Human protocadherin-1 is a cell-adhesion protein, and the target is one of its cadherin domains.

Target sequence: TRVVYKVPEEQPPNTLIGSLAADYGFPDVGHLYKLEVGAPYLRVDGKTGDIFTTETSIDREGLRECQNQLPGDPCILEFEVSITDLVQNGSPRLLEGQIEVQDINDNTPNF

Starting nanobody: EVQLVESGGGLVQAGGSLRLSCVASGIDIEDDPLAWYRQPPGNERDWVATIYEDILLYADSVKGRFTVSRDNAKNTLYLQMNSLEPEDTATYYCWDYDNLIWGQGTLVTVSS

This is the structural model for those sequences.
Amino acid sequence: TRVVYKVPEEQPPNTLIGSLAADYGFPDVGHLYKLEVGAPYLRVDGKTGDIFTTETSIDREGLRECQNQLPGDPCILEFEVSITDLVQNGSPRLLEGQIEVQDINDNTPNF
Amino acid sequence: EVQLVESGGGLVQAGGSLRLSCVASGIDIEDDPLAWYRQPPGNERDWVATIYEDILLYADSVKGRFTVSRDNAKNTLYLQMNSLEPEDTATYYCWDYDNLIWGQGTLVTVSS
């Protein structure tokens, strides 16, 4: 039930990291997404659940969560999104997730 | 005190129209997702319509007859109800998705 995405570090703003709507199967526009944990590094589109980078760069050396790591240690940025069903009354559902921040020096081109 | 207060209900003949208002006090409802629900006599509360930014959602039973709108300057949510039918008889409630509060309801009775 925990969502895991991966993104290389130091991506430009507005780089798509993942889509919560696609992963949770909410095919219509009847849900509202709000980022509860993850700012300022992340933003979420309220209508689609798409998660993007922001003007605040995700940098492994700059993230407190990832400082003093050994080479090869995962760098994890936690996030939380609340999801509101706009055709039902009730408390929002809270979705927890993680973003594995990849070292750009490990991203040798091999498409 | 934080509250939502509906008004505009009453008795109307089938085919008629009513405009409901839901006025917020103690909170600012600008930019909140807001909805209308209704509870027919002896039945559960049913969703009617939702407004959030440019998103407008309607239950199938009211599409084309009801219009939800808002006036942020007046801190008010509206429901324009046209071509009313006896099955529209219900107590109508407003709901604020961000503050998780209901209004007290306004009764609409549609006579045949």

The site combines strands and loops, with hydrophobic Leu32 and Leu86, positive Lys34 and Lys47, and polar Asn89. All structures and binding outcomes here are computed, and none is measured. Numbering is sequential along each chain. Swaps are always in the binder, and the residues they touch are the target's. Each mutant is built on the best design so far, the reference, and compared with it.

The first mutant combines Asp54→Ala, Leu57→Gly and Tyr97→Asn. Asp54 forms a salt bridge with Lys47, Leu57 grazes Leu86 and nearby residues, and Tyr97 lies against Thr84, Leu86 and Gln88, hydrogen-bonding to the latter two's backbone. Predicted binding is far worse than the reference's. No reliable pose emerges, perhaps because a charge pair and hydrophobic surface disappear together.

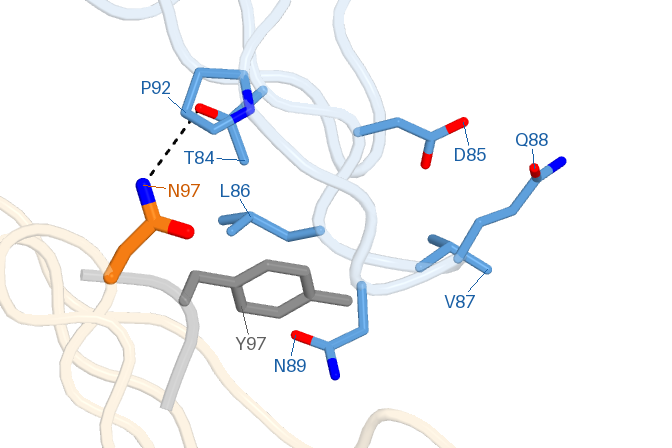
Tyr97→Asn near target Thr84, Leu86 and Gln88, with the old side chain gray, the new one orange and the target blue. Here and below, any dashes link polar atoms that lie close in one sampled model; some don't hold up in repeat predictions, and the text doesn't count them.

Next come Pro33→Ser, Ile55→Val and Tyr97→His. Pro33 rests on Leu32 and Leu86, Ile55 on Lys47, and Tyr97 on the stretch around Leu86. These swaps probably leave the binder holding more tightly, and all are kept in the new reference. The pose shifts: Ser33 hydrogen-bonds to Lys34, Val55 meets Gly46, and His97 only brushes Thr84 and Asn89. Binder Tyr37 trades its hydrogen bonds to the Gln88 and Asn89 backbone for ones to the Leu86 backbone and the Asn89 side chain, while binder Thr50 loses its bond to Leu86. The gain may come from this overall reseating.

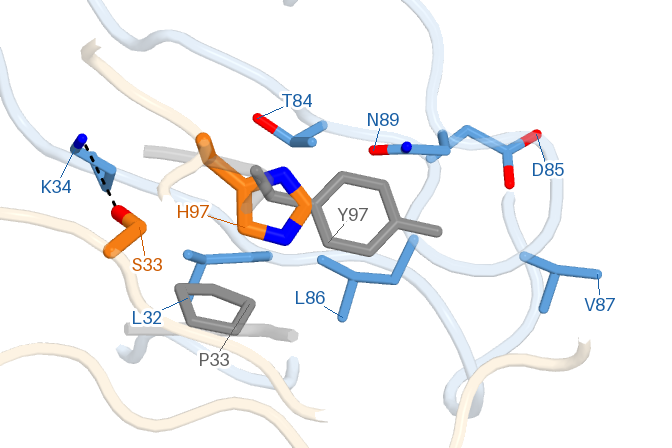
Tyr97→His and Pro33→Ser with target Lys34, Thr84 and Leu86.

Leu57→His, Tyr58→Trp and Trp95→Lys follow. Leu57 now contacts Leu32, Lys47 and Leu86, Tyr58 has no lasting partner, and Trp95 covers and hydrogen-bonds to Asn89. The mutant's modelled interaction is much weaker, with no dependable pose. Histidine may be too polar for the leucines, and lysine lacks tryptophan's flat face.

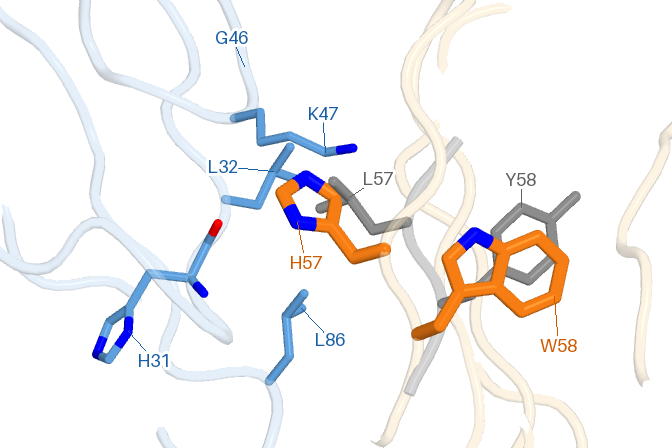
Leu57→His and Tyr58→Trp with target Leu32, Lys47 and Leu86.

Thr50→Val, Tyr52→Ser and Leu57→Ile all fall in CDR2. Thr50 touches Leu86, Tyr52 lies across Leu32 and Lys34, and Leu57 reaches both leucines. The combination is likely a large setback. Its placement is uncertain, and losing the ring at 52 is one plausible cause.

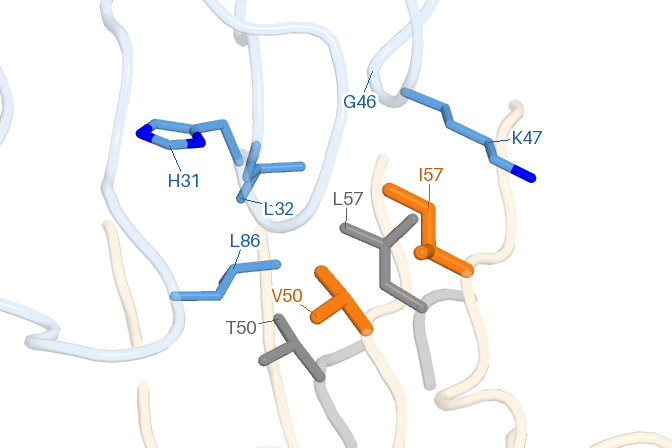
Leu57→Ile and Thr50→Val beside target Leu32 and Leu86.

Thr50→Ser, Trp95→Phe and Asp98→Asn alter the contacts with Leu86 and Asn89 and the salt bridge to Lys34, respectively. The complex shows severely impaired predicted binding and no settled arrangement. Though conservative, the swaps remove a methyl group, a hydrogen-bond donor and a charge, losses that may add up.

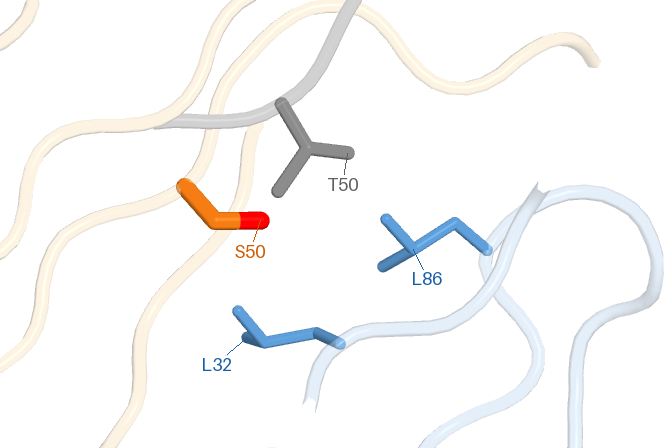
Thr50→Ser beside target Leu32 and Leu86.

Another mutant carries Tyr52→Trp, Val55→His and His97→Arg. Tyr52 spans Leu32 and Lys34, Val55 sits at Gly46, and His97 skims Thr84 and Asn89. Computed binding falls far below the reference's, without a trustworthy pose. Three larger side chains may crowd the interface, and arginine brings positive charge toward Lys34, but no single swap can be blamed.

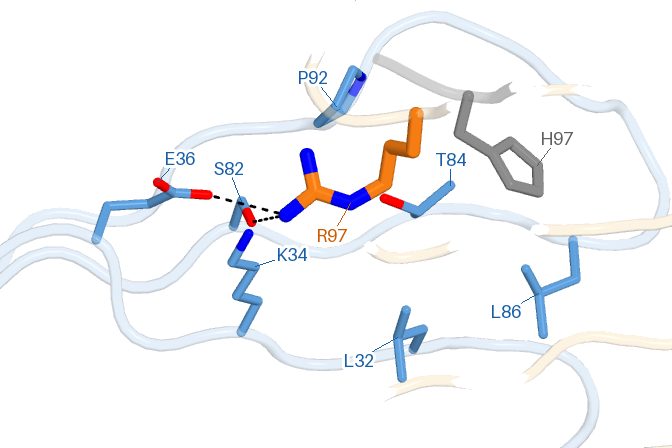
His97→Arg near target Lys34, Glu36 and Thr84.

Tyr52→His, Leu57→Asn and Asp98→Arg replace two residues that cover Leu32 and the acid paired with Lys34. They probably leave the binder attached much more loosely. No convincing pose is found. Arginine would be expected to repel Lys34, and the other swaps offer the leucine less hydrophobic cover.

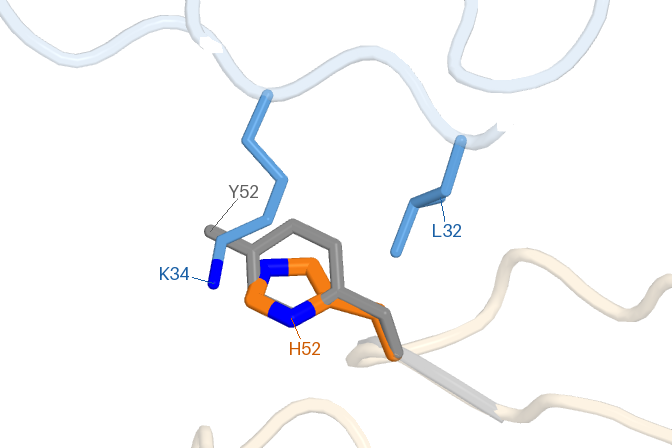
Tyr52→His overlaid on the reference pose, with target Leu32 and Lys34.

Leu57→Ile and Asp98→Asn return alongside Tyr58→Arg. Leu57 touches the leucines and Lys47, Asp98 pairs with Lys34, and Tyr58 has no steady contact. This mutant's predicted interaction is far weaker. Ile57 keeps the same partners and Arg58 finds none, but Asn98 hardly reaches Lys34. The lost salt bridge is the likeliest cause, though added positive charge could contribute.

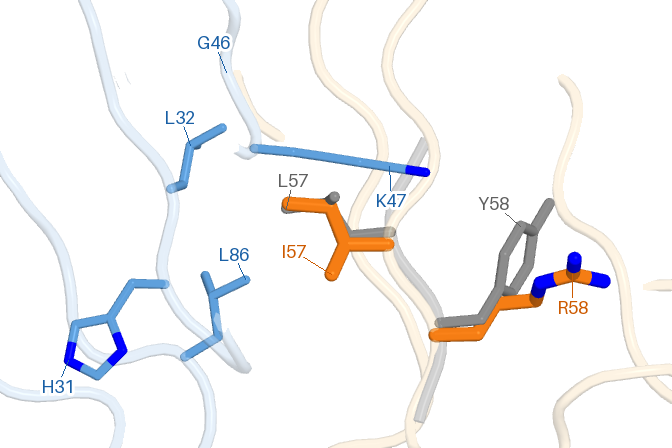
Leu57→Ile and Tyr58→Arg with target Leu32, Lys47 and Leu86.

Val55→Gln, Trp95→Ser and His97→Gln change the residue at Gly46, the ring on Asn89 and its lightly touching neighbor. The set is likely a major step backward. Gln55 hydrogen-bonds to the Val44 and Gly46 backbone and Gln97 to Asn89, but Ser95 scarcely meets Asn89 and binder Ser33 loses Lys34. The new polar contacts apparently cannot offset these losses.

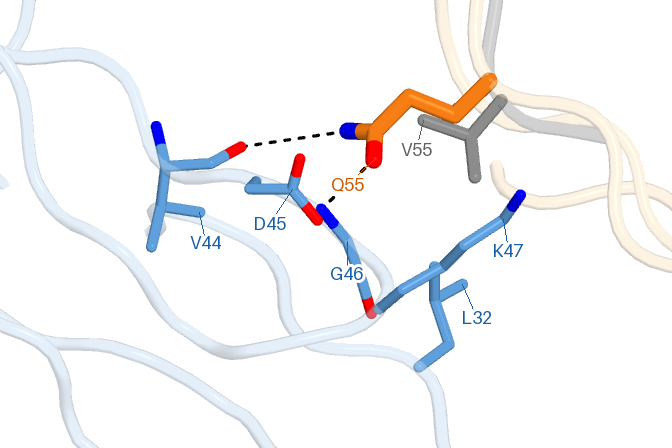
Val55→Gln beside target Val44, Asp45 and Gly46.

Tyr52→Arg, Trp95→Leu and Asp98→Glu replace the rings on Leu32 and Asn89 and lengthen the acid at Lys34. Modelled binding is greatly impaired, and the pose is unresolved. Glutamate preserves the charge, which may count for little with both rings gone and an arginine near Lys34.

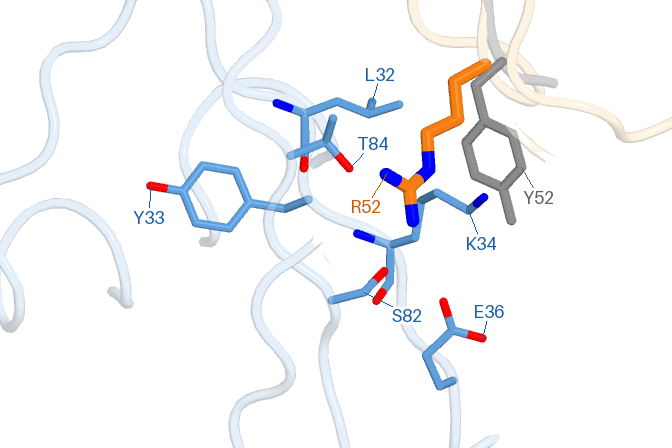
Tyr52→Arg overlaid on the reference pose, with target Leu32, Lys34 and Glu36.

Ser33→Val, Tyr52→Asn and Leu57→Met involve a hydrogen bond to Lys34, the ring across Leu32 and Lys34, and the contact with both leucines. Predicted binding is worse than the reference's. Val33 and Asn52 touch Leu32, while Met57 keeps leucine's partners and adds His31. Neither 33 nor 52 now engages Lys34, which may explain the decline.

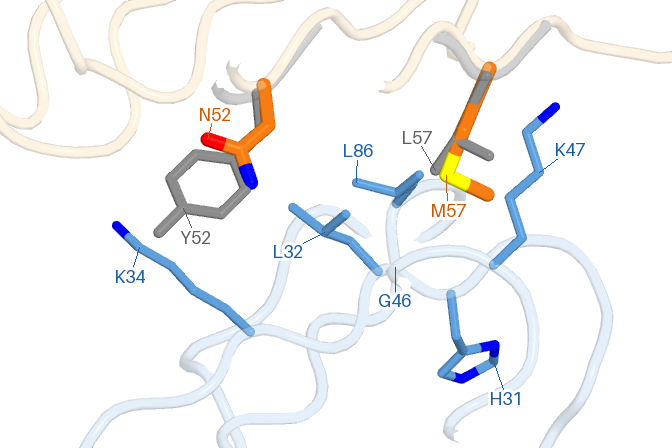
Leu57→Met and Tyr52→Asn with target His31, Leu32 and Lys34.

In the mutant with Thr50→Pro, Tyr52→Arg and Tyr58→Trp, the outgoing residues touch Leu86, Leu32 and Lys34, and nothing consistently, in that order. The binder probably grips far less tightly, and it has no clear pose. Proline may distort its strand, while arginine again sets like charges together.

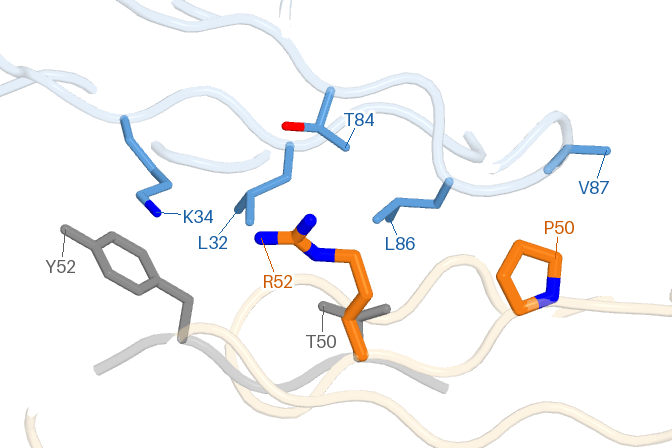
Tyr52→Arg and Thr50→Pro overlaid on the reference pose, with target Leu32, Lys34 and Leu86.

Ser33→Pro and His97→Tyr restore two starting residues, joined by Tyr52→Asp. Ser33 and Tyr52 both engage Lys34, and His97 lightly touches Thr84 and Asn89. The computed interaction is much weaker. Tyr97 settles on Thr84 and Leu86, but Pro33 and Asp52 merely graze Leu32. Asp52 forms no salt bridge, so charge alone seems a poor substitute for the ring.

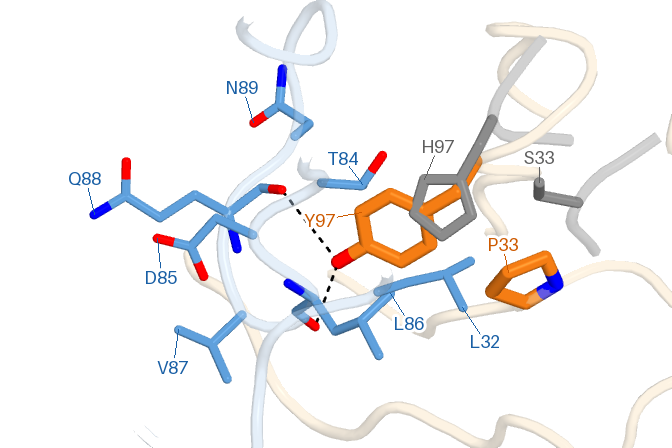
His97→Tyr and Ser33→Pro with target Leu32, Thr84 and Leu86.

Tyr52→Arg, Tyr58→Phe and Asp98→Tyr change two partners of Lys34 and one residue without regular contact. This is likely a serious setback. No pose is credible, plausibly because Lys34 loses its counter-charge and gains a positive neighbor.

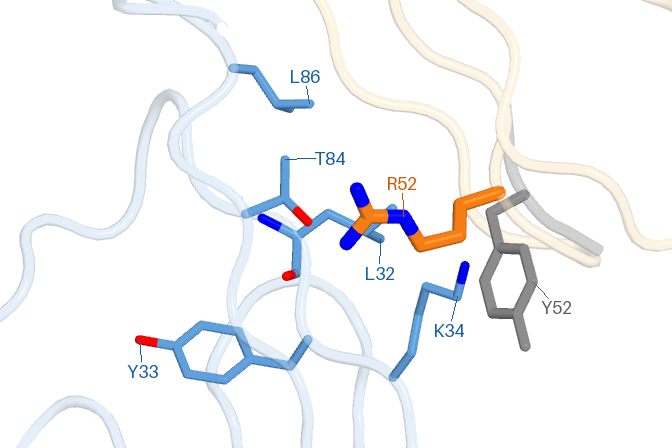
Tyr52→Arg overlaid on the reference pose, with target Leu32 and Lys34.

Ser33→Gln, Thr50→Tyr and Trp95→Lys affect the contacts with Lys34, Leu86 and Asn89, respectively. Predicted binding drops sharply, and the binder's position is undefined. Larger residues may not fit at 33 and 50, and Asn89 loses a covering ring.

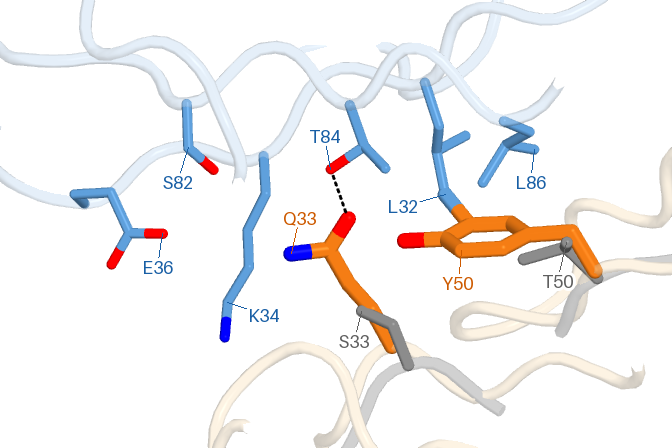
Ser33→Gln and Thr50→Tyr near target Leu32, Lys34 and Leu86.

Asp32→Thr is then combined with Tyr52→Trp and Leu57→Met. Binder Asp32 has no stable contact, Tyr52 covers target Leu32 and Lys34, and Leu57 touches both leucines and Lys47. Modelled binding is better than the reference's, and all three swaps are kept. Trp52 retains tyrosine's partners, Met57 holds Lys47 and Leu86, and Thr32 makes no steady contact. Binder Leu100 gains Ser91, while binder Tyr37 loses its bond to Asn89 and binder Trp47 leaves Val87. The broader ring may cover its partners better, but Trp52 and Met57 each also appear in a weaker mutant, so the credit belongs to the combination.

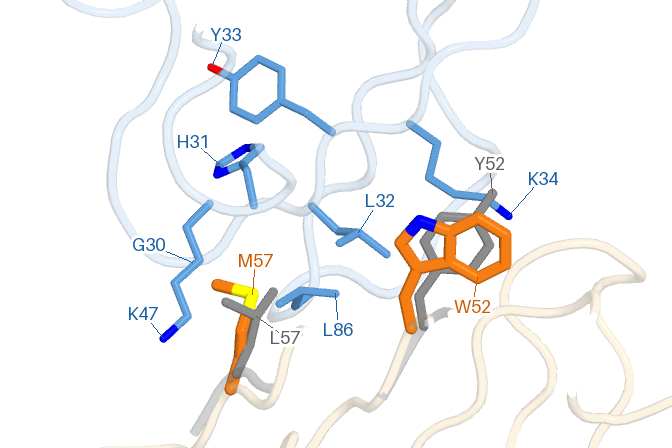
Leu57→Met and Tyr52→Trp with target Leu32, Lys34, Lys47 and Leu86.

This mutant is the best overall, carrying Thr32, Ser33, Trp52, Val55, Met57 and His97. It is predicted to bind far better than the start, with a moderately confident interface.

Final sequence: EVQLVESGGGLVQAGGSLRLSCVASGIDIEDTSLAWYRQPPGNERDWVATIWEDVLMYADSVKGRFTVSRDNAKNTLYLQMNSLEPEDTATYYCWDHDNLIWGQGTLVTVSS

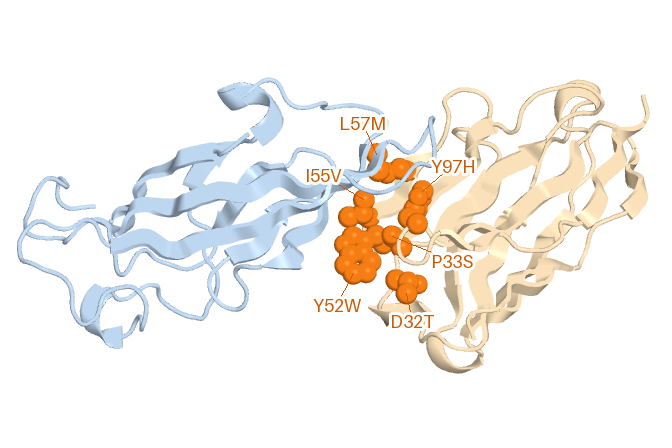
The final complex, with the target pale blue, the binder pale orange and side chains that differ from the start as orange spheres.

The predictions favor a binder that surrounds target Lys34 with aspartate at 98, a small hydrogen-bonding serine at 33, and a large aromatic at 52 that also covers target Leu32. Target Leu86 is best served by threonine at 50, flexible hydrophobic methionine or leucine at 57, and histidine at 97, supported by framework Tyr37 and Trp47. Target Asn89 takes aromatic cover from binder Trp95, Tyr37 and Trp102, while target Lys47 meets binder Val55, Met57 and the backbone of Leu56.

The predictions disfavor positive charge near target Lys34, small or charged residues at 52, polar residues at 57, and replacing binder Thr50, Trp95 or Asp98. Since every mutant carries several swaps, these preferences are inferred from combinations and remain untested one at a time.